# A nanobody against dTDP-4-dehydrorhamnose 3,5-epimerase

Target, a bacterial dTDP-4-dehydrorhamnose 3,5-epimerase: MKFIETPLKDVYILEPAVFGDQRGFFMETWNREKFREAGFDLDFVQDNHSRSARGILRGLHFQMEHTQGKLVRVTSGEVFDVAVDLRQSSPTLGQWFGVSLSAENQRMLWVPPGFAHGFYVTSEYADFLYKCTDSYHPASEQTLAWDDPTVGIEWPVPAGETPQLSAKDGEGHNWESCPRFD

Starting nanobody, numbered sequentially rather than by an antibody scheme: EVQLVESGGGLVQPGGSLRLSCAASGFTISDYAMSWVRQAPGKGLEWIGRILTDGKTNYNPSLKSLVTISRDNSKNTLYLQMNSLRAEDTATYYCARGEGGFRYDDNKIKYGMGYWGQGTTVTVSS

This is the structural model for those sequences.
Amino acid sequence: MKFIETPLKDVYILEPAVFGDQRGFFMETWNREKFREAGFDLDFVQDNHSRSARGILRGLHFQMEHTQGKLVRVTSGEVFDVAVDLRQSSPTLGQWFGVSLSAENQRMLWVPPGFAHGFYVTSEYADFLYKCTDSYHPASEQTLAWDDPTVGIEWPVPAGETPQLSAKDGEGHNWESCPRFD
Amino acid sequence: EVQLVESGGGLVQPGGSLRLSCAASGFTISDYAMSWVRQAPGKGLEWIGRILTDGKTNYNPSLKSLVTISRDNSKNTLYLQMNSLRAEDTATYYCARGEGGFRYDDNKIKYGMGYWGQGTTVTVSS
């Protein structure tokens, strides 16, 4: 397992060791002891799976209470996955990090507590799987606007196309009004 | 119309100093985080640092001792002061509006930003 630092402190790209031959492959995507040895002492309490079509955008989600860290990956298809730093004292407050996650690249992202998270589907469908360090808590869930011009996320939306979002995700906070973590 | 116009580039000797300016029009610079980025010939974009709406600054750790970002709200102008310049600081320098971000592409970190100026070129050579 490679742990690759990003410009957003505590956000990591993870690349599993993949063992394969003509029958297929094997990879270990989570191992408590190996993650602890690498400095990640994590307890996951909920696993989620979604399937979304091309052009679907979900996010950017965060919970102000029951704050979640997320270990995310794609088992079929491809997404552009984004984390936005919401930590008030962070030198990268308001900045985003984006990476393609796909079945082909087998890449994962660790999105720690204190970040807003979302993704945009670039394949025909994507199966998005993630482990959470705290449970879904709808009363504390909030959304940062995916298209906020101040945050300025560069989504890989083809010319002339518009992402499809839920009503809630289409009504996210602008950057000025978005809550921050202490 | 939003415009960002960089100026103050040119030839400077190693060890020298230079101050770049970015004149903004069509918006008030104190309402946005503002950044400086650079691109050396044949290289990707490198984030230099930013100034937030409240005036706090953040810098790329590898450049922190070289640079200072400031603004003059009465002139709607952003500044980049560079000191102790080296040949490796030869680049086109851009100012940018917004928080900005990074993407991982081709096993490299690349800077991404929504709105930019045209750039001003700095050449560090004896």
């Amino acid at each position: 397992m490679k742990f690759i630092e990003t410009p957003l402190k505590d956000v990591y790209i993870l690349e599993p060791a993949v063992f394969g031959d003509q029958r297929g492959f094997f990879m270990e995507t989570w191992n408590r002891e190996k993650f602890r040895e690498a400095g990640f002492d994590l307890d996951f309490v909920q696993d989620n799976h979604s399937r979304s079509a091309r052009g679907i955008l979900r996010g950017l989600h965060f919970q102000m209470e029951h704050t979640q860290g997320k270990l995310v990956r794609v088992t079929s298809g491809e997404v552009f996955d984004v984390a936005v730093d919401l930590r008030q004292s962070s030198p990268t407050l308001g900045q985003w990090f984006g990476v393609s996650l796909s079945a082909e690249n087998q890449r994962m992202l660790w999105v720690p507590p204190g970040f807003a998270h979302g993704f945009y589907v670039t394949s025909e469908y994507a199966d998005f799987l993630y482990k959470c360090t705290d449970s879904y808590h709808p009363a504390s869930e909030q959304t940062l606007a995916w298209d906020d011009p101040t945050v300025g996320i560069e989504w890989p939306v083809p010319a002339g196309e518009t992402p499809q979002l839920s009503a809630k995700d289409g009504e996210g906070h602008n950057w000025e009004s978005c809550p921050r973590f202490d | 119309e939003v415009q960002l116009v960089e100026s103050g580039g040119g030839l400077v000797q190693p060890g020298g100093s230079l101050r770049l300016s970015c004149a903004a029009s069509g918006f008030t610079i104190s309402d946005y985080a503002m950044s400086w980025v650079r691109q050396a010939p044949g290289k990707g974009l490198e984030w230099i640092g930013r100034i937030l709406t409240d005036g706090k600054t953040n810098y790329n750790p590898s450049l922190k001792s070289l640079v200072t970002i400031s603004r003059d709200n009465s002139k709607n102008t952003l500044y980049l002061q560079m000191n102790s310049l080296r040949a490796e600081d030869t680049a086109t320098y851009y100012c940018a509006r917004g928080e900005g971000g990074f993407r991982y592409d081709d096993n490299k970190i690349k800077y991404g930003m929504g709105y930019w100026g045209q750039g001003t070129t700095v050449t560090v050579s004896s």

Every structure and every effect on binding described here was computed, not measured.

## CDR3 along the target's strands

The first variant carried F102Y in CDR3. The binder's F102 rested against target P7 and L8 and made backbone hydrogen bonds with target W96 and G98. The prediction was that this was probably a neutral change, and it was not kept. Tyrosine preserved those bonds and exchanged target L8 for F97, while binder G100 lost a hydrogen bond to target W96. Either ring apparently suited the site.

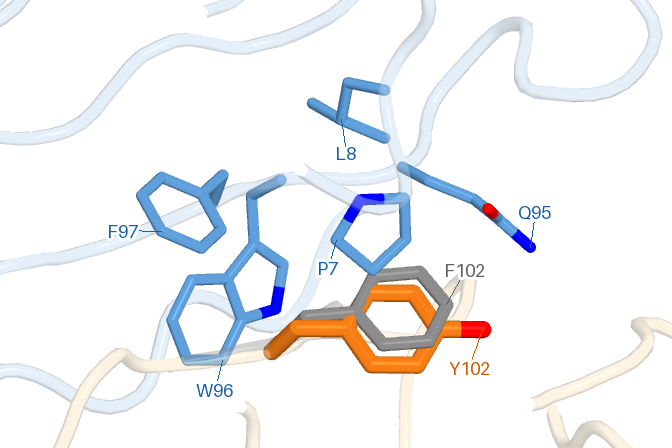
F102Y, with the old side chain in gray, the new one in orange, and target P7, L8, W96 and F97 in blue. These views use one predicted model apiece and draw its polar contacts as dashes; the discussion ignores those that don't recur across predictions.

F102Y+G112V+G114A added substitutions at two CDR3 glycines: G112 had grazed target W96 and E154, and G114 only E154. Predicted binding went up, and this variant became the current lead. Y102 met target P7, L8 and F97, V112 settled against target W96 and E154, and A114 remained peripheral. Binder R50 also gained contact with target L93. Valine plausibly filled space that glycine left empty, although this variant did not isolate its effect.

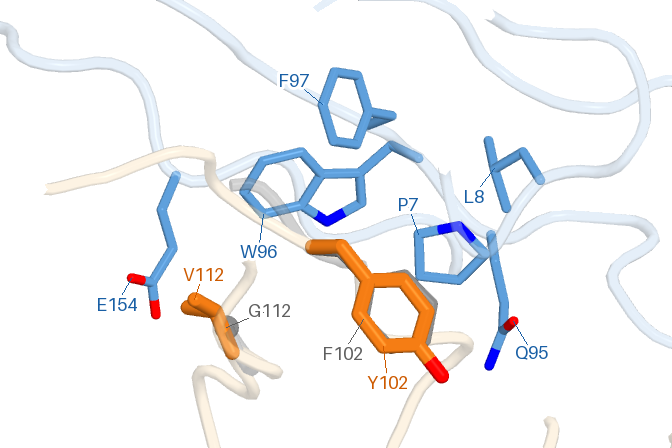
F102Y and G112V with target P7, L8, W96, F97 and E154.

Y102L+V112R+A114D revisited those positions, replacing the ring on target P7, L8 and F97, the valine on target W96 and E154, and the alanine near E154. By the model's reckoning, it was a far weaker binder than the current lead. No reliable pose emerged. Losing the ring or adding charges beside a partly nonpolar surface could each have contributed.

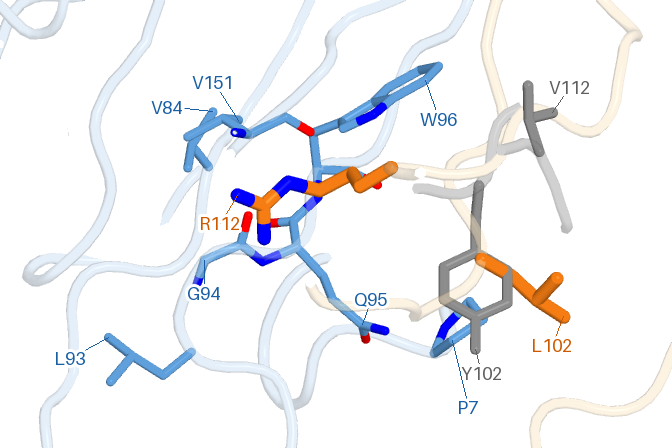
Y102L and V112R, laid onto the earlier design's pose, with target P7, Q95 and W96.

## CDR3 near target F80 and T150, and neighboring CDR2

R103W replaced a CDR3 arginine that lay against target F80 and hydrogen-bonded to the backbone of target E154. Relative to the current lead, it seemed to leave modelled complex formation unaffected and was not retained. Tryptophan touched both residues without the hydrogen bond, so its broad surface may have offset that loss.

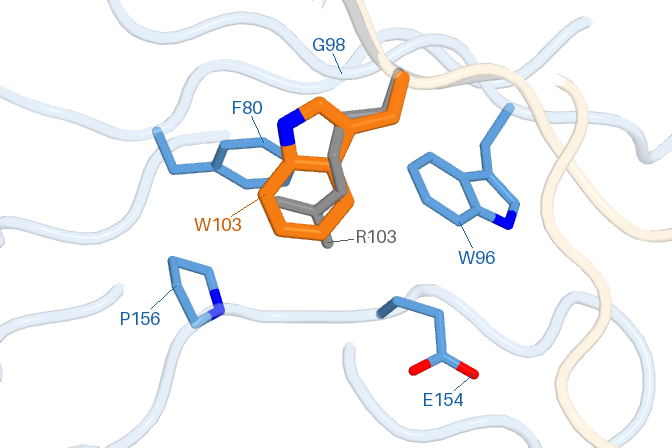
R103W with target F80, W96 and E154.

R103K exchanged the same arginine, with its contacts to target F80 and E154, for another cation. This too was computed to be a probably neutral change, and arginine stayed. Lysine kept those contacts, reached target W96 and formed a salt bridge with target E154. Such ion pairs often gain little because both charges must shed water, which may have applied here.

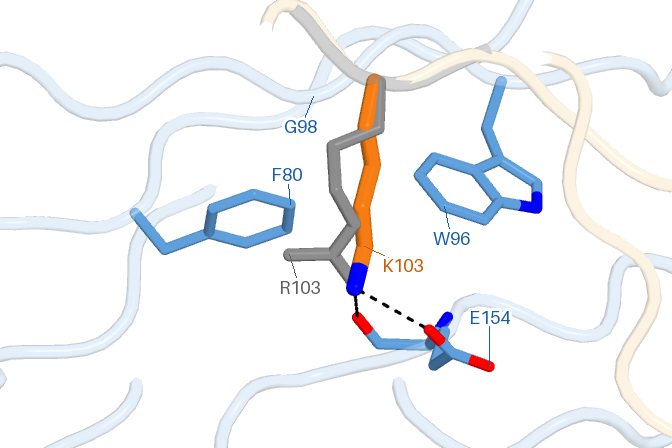
R103K with target F80, W96, G98 and E154.

R50W+G98T+E99K+G101L spanned CDR2 and CDR3. Binder R50 had hydrogen-bonded to the target backbone at P91 and L93, while binder G98 and G101 skimmed target T150 and W96, respectively. Binder E99 lay among target G94, Q95, T150 and V151 and hydrogen-bonded to target W175. Predicted binding fell sharply, and the complex could not be modelled with confidence. Added bulk, charge reversal and lost glycine flexibility were all possible causes.

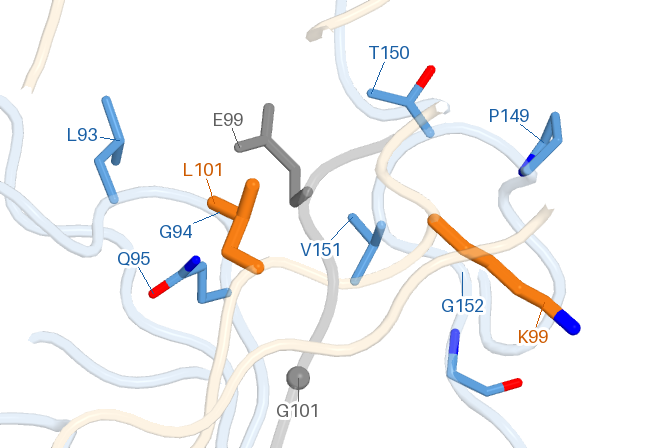
E99K and G101L, laid onto the earlier design's pose, with target G94, Q95, T150 and V151.

R103L put an aliphatic side chain where arginine met target F80 and E154. The model rated it about as good a binder as the current lead, which was unchanged. Leucine contacted target F80, W96 and G98, with no bond to E154. Every residue tried here reached target F80, and neither charge nor hydrogen bonding appeared necessary.

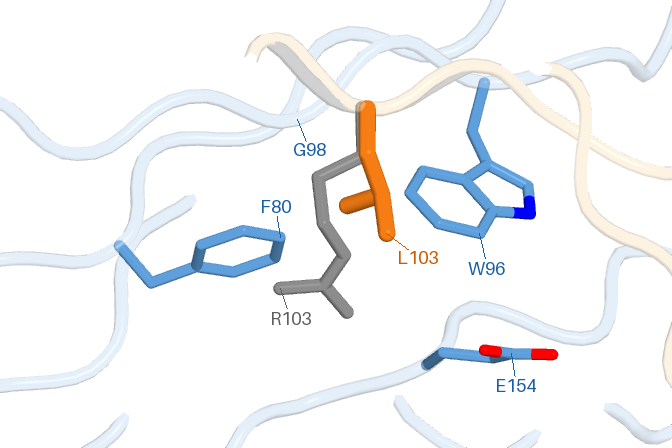
R103L with target F80, W96, G98 and E154.

N58F+G100L+G101L enlarged CDR2's N58, which touched target P91, and two CDR3 glycines. G100 shared a backbone hydrogen bond with target W96, which G101 only brushed. Relative to the current lead, the combination seemed to strongly disfavor modelled complex formation. It gave no dependable pose. The leucines may have crowded the target strand or distorted the loop, but N58F could not be excluded.

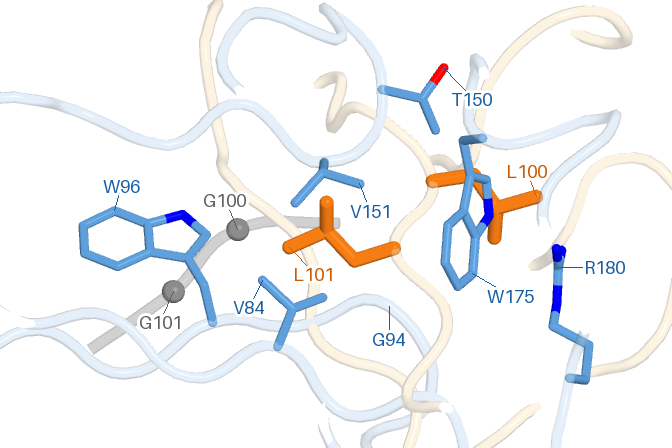
G100L and G101L, laid onto the earlier design's pose, with target G94, W96, T150 and W175.

E99F replaced the CDR3 glutamate that sat among target G94, Q95, T150 and V151 and hydrogen-bonded to target W175. The prediction marked it as probably a better binder, and it became the current lead. Phenylalanine kept the backbone bonds to target Q95 and T150 and lay against W175, although its contact with target V151 and R50's packing on target L93 were lost. A ring was presumably easier to bury here than a carboxylate.

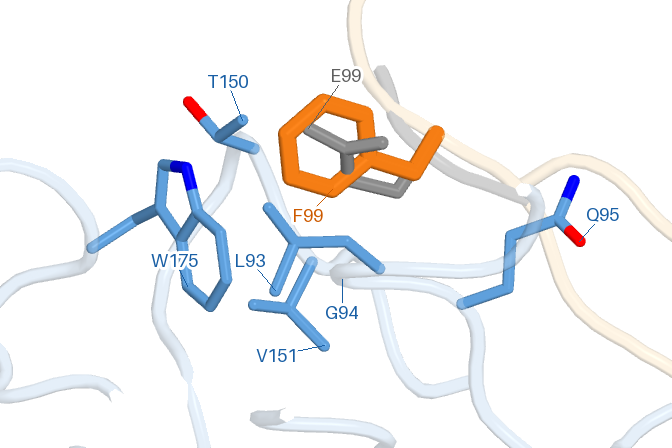
E99F with target G94, Q95, T150, V151 and W175.

## CDR3 around target F97 and Q95

R50V+G98L+Y104I altered binder R50, bonded to the backbone of target L93, and binder G98, marginally touching target T150. It also removed CDR3's Y104, which covered target I13, F97, V99 and R107 and paired with the backbone of target G98. Computed binding dropped steeply, leaving no trustworthy pose. Isoleucine may have been unable to cover the tyrosine's broad patch, though either accompanying substitution could have mattered.

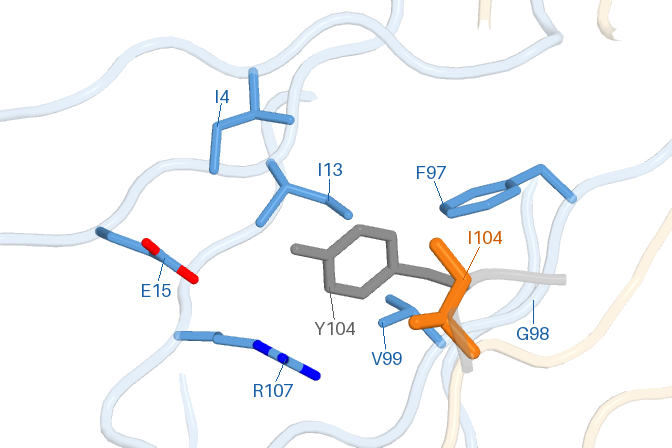
Y104I with target I13, F97, V99 and R107.

Y111D changed a CDR3 tyrosine that only grazed target Q95. By the model's reckoning, this variant was a weaker binder than the current lead. Aspartate made no persistent target contact. The contacts did not explain the decline; perhaps tyrosine supported the loop's shape.

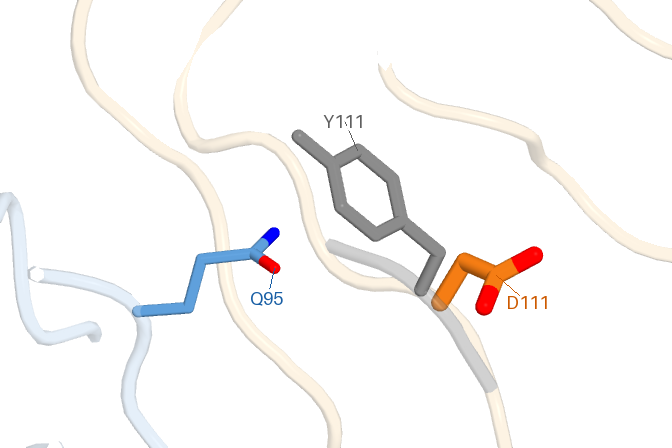
Y111D with target Q95.

G101R+Y102V+I109M changed the glycine near target W96, the tyrosine on target P7, L8 and F97, and CDR3's I109, which leaned on target T6, P7 and F97. Modelled complex formation seemed heavily disfavored relative to the current lead. Without a credible pose, the cause remained open, with a lost ring and a crowded glycine position among the candidates.

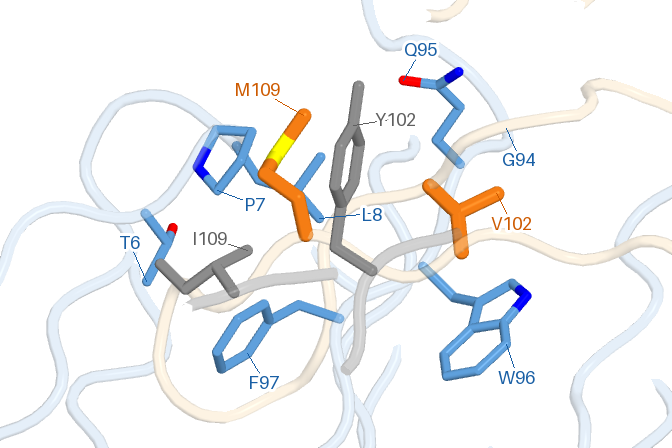
Y102V and I109M, laid onto the earlier design's pose, with target T6, P7, L8 and F97.

I109T made the isoleucine on target T6, P7 and F97 smaller and more polar. It was predicted to be probably neutral and was not adopted at this step. Threonine retained only the contact with target P7, suggesting that the rest of isoleucine's packing contributed little.

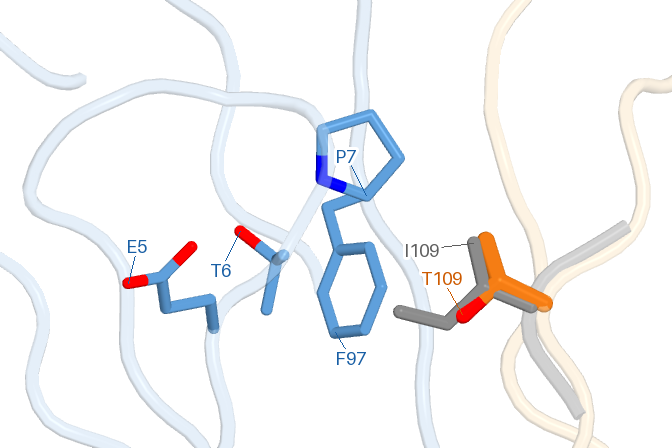
I109T with target T6, P7 and F97.

F99A+Y102K+A114Y removed the rings facing target W175 and P7, and enlarged A114, which by then touched target G152 and hydrogen-bonded through its backbone to target E154. Predicted binding went far down, and the binder could not be placed reliably. Stripping aromatic packing was a plausible cause, as was crowding at position 114.

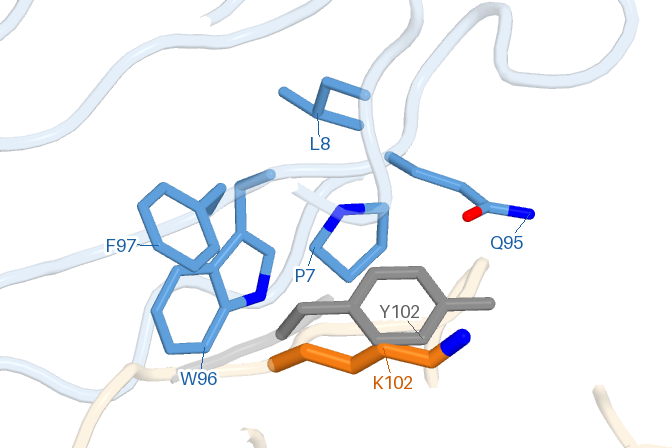
Y102K with target P7, L8, W96 and F97.

## The target's L93 loop and the flanks of the site

R50N shortened the CDR2 arginine that hydrogen-bonded to the backbone of target L93. The model judged it a far stronger binder than the current lead, which it replaced. Asparagine scarcely reached target L93, whereas binder F99 gained contact with that leucine and lost its backbone bond to target Q95. Removing the long cation may have let F99 settle better, but the contacts alone did not explain so large a gain.

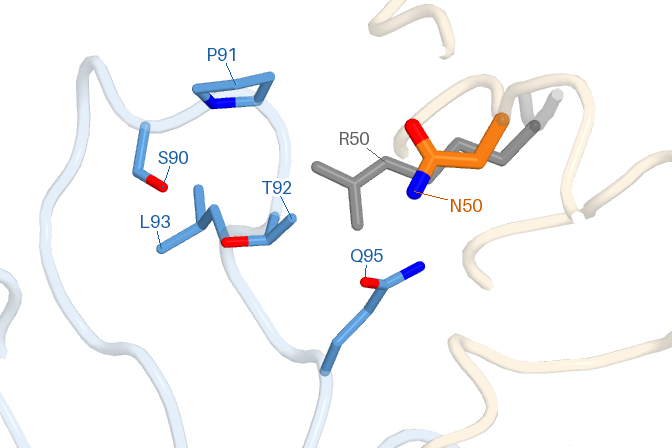
R50N with target P91, T92, L93 and Q95.

A33V+N107D+I109T+A114G combined a CDR1 substitution with three in CDR3. Binder A33 had lightly touched target T150, N107 target R107, and A114 target G152 and E154, while I109 lay on target T6, P7 and F97. The set seemed to favor modelled complex formation and became the current lead. V33 packed against target T150, and D107 formed a salt bridge with target R107 despite the nearby like charge of target E15. T109 kept target P7, and G114 skimmed target E154. The new packing and ion pair were plausible contributors, but neither was tested alone.

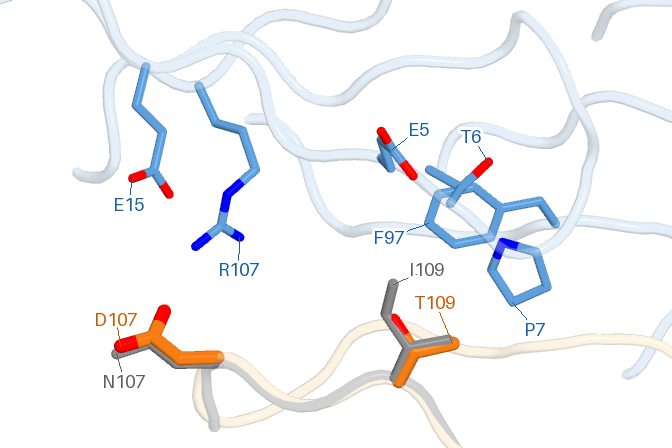
I109T and N107D with target P7, E15, F97 and R107.

V112G restored the original glycine where CDR3's valine rested on target W96 and E154. The prediction was that it was probably a much worse binder, so valine stayed. Glycine hardly reached either residue, and binder K56 lost its hydrogen bond to the backbone of target Q88. This single substitution suggested that valine's packing helped to seat the wider interface.

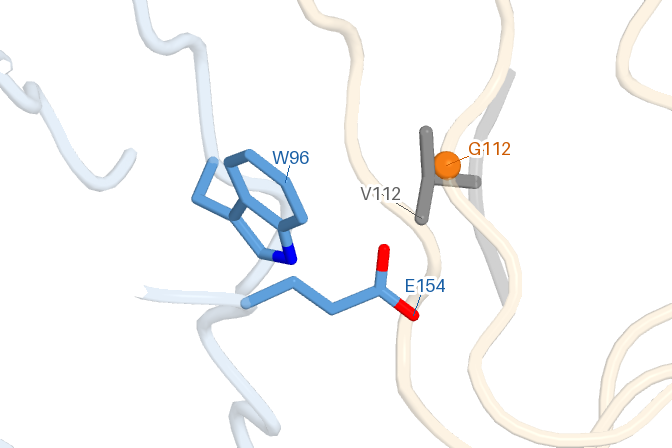
V112G with target W96 and E154.

## The whole interface

The best design carried A33V+R50N+E99F+F102Y+N107D+I109T+G112V. It was predicted to bind far better than the starting nanobody, with a confidently modelled interface.

Final sequence: EVQLVESGGGLVQPGGSLRLSCAASGFTISDYVMSWVRQAPGKGLEWIGNILTDGKTNYNPSLKSLVTISRDNSKNTLYLQMNSLRAEDTATYYCARGFGGYRYDDDKTKYVMGYWGQGTTVTVSS

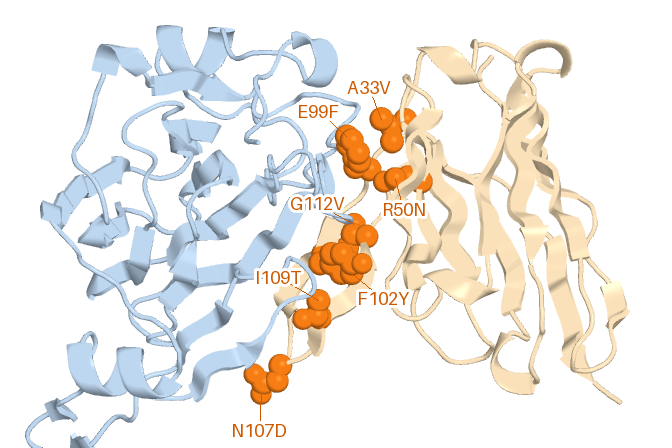
The final complex, with the target in pale blue, the binder in pale orange, and side chains differing from the start as orange spheres.

The predictions favored a CDR3 whose backbone paired with target W96, G98 and T150, with rings covering the adjoining surfaces: phenylalanine at binder position 99 against target L93 and W175, tyrosine or phenylalanine at 102 against target P7, and tyrosine at 104 over target I13 and F97. They also favored a compact hydrophobic valine at 112 and asparagine over arginine at 50. Binder V33 and D107 were supported only as part of a group, while 103 accepted varied side chains reaching target F80, and 109 accepted isoleucine or threonine.

The predictions argued against glycine at binder position 112 and aspartate at 111. They also disfavored every combination that enlarged binder G98, G100 or G101 or removed a ring at 99, 102 or 104, although those substitutions were never tested singly.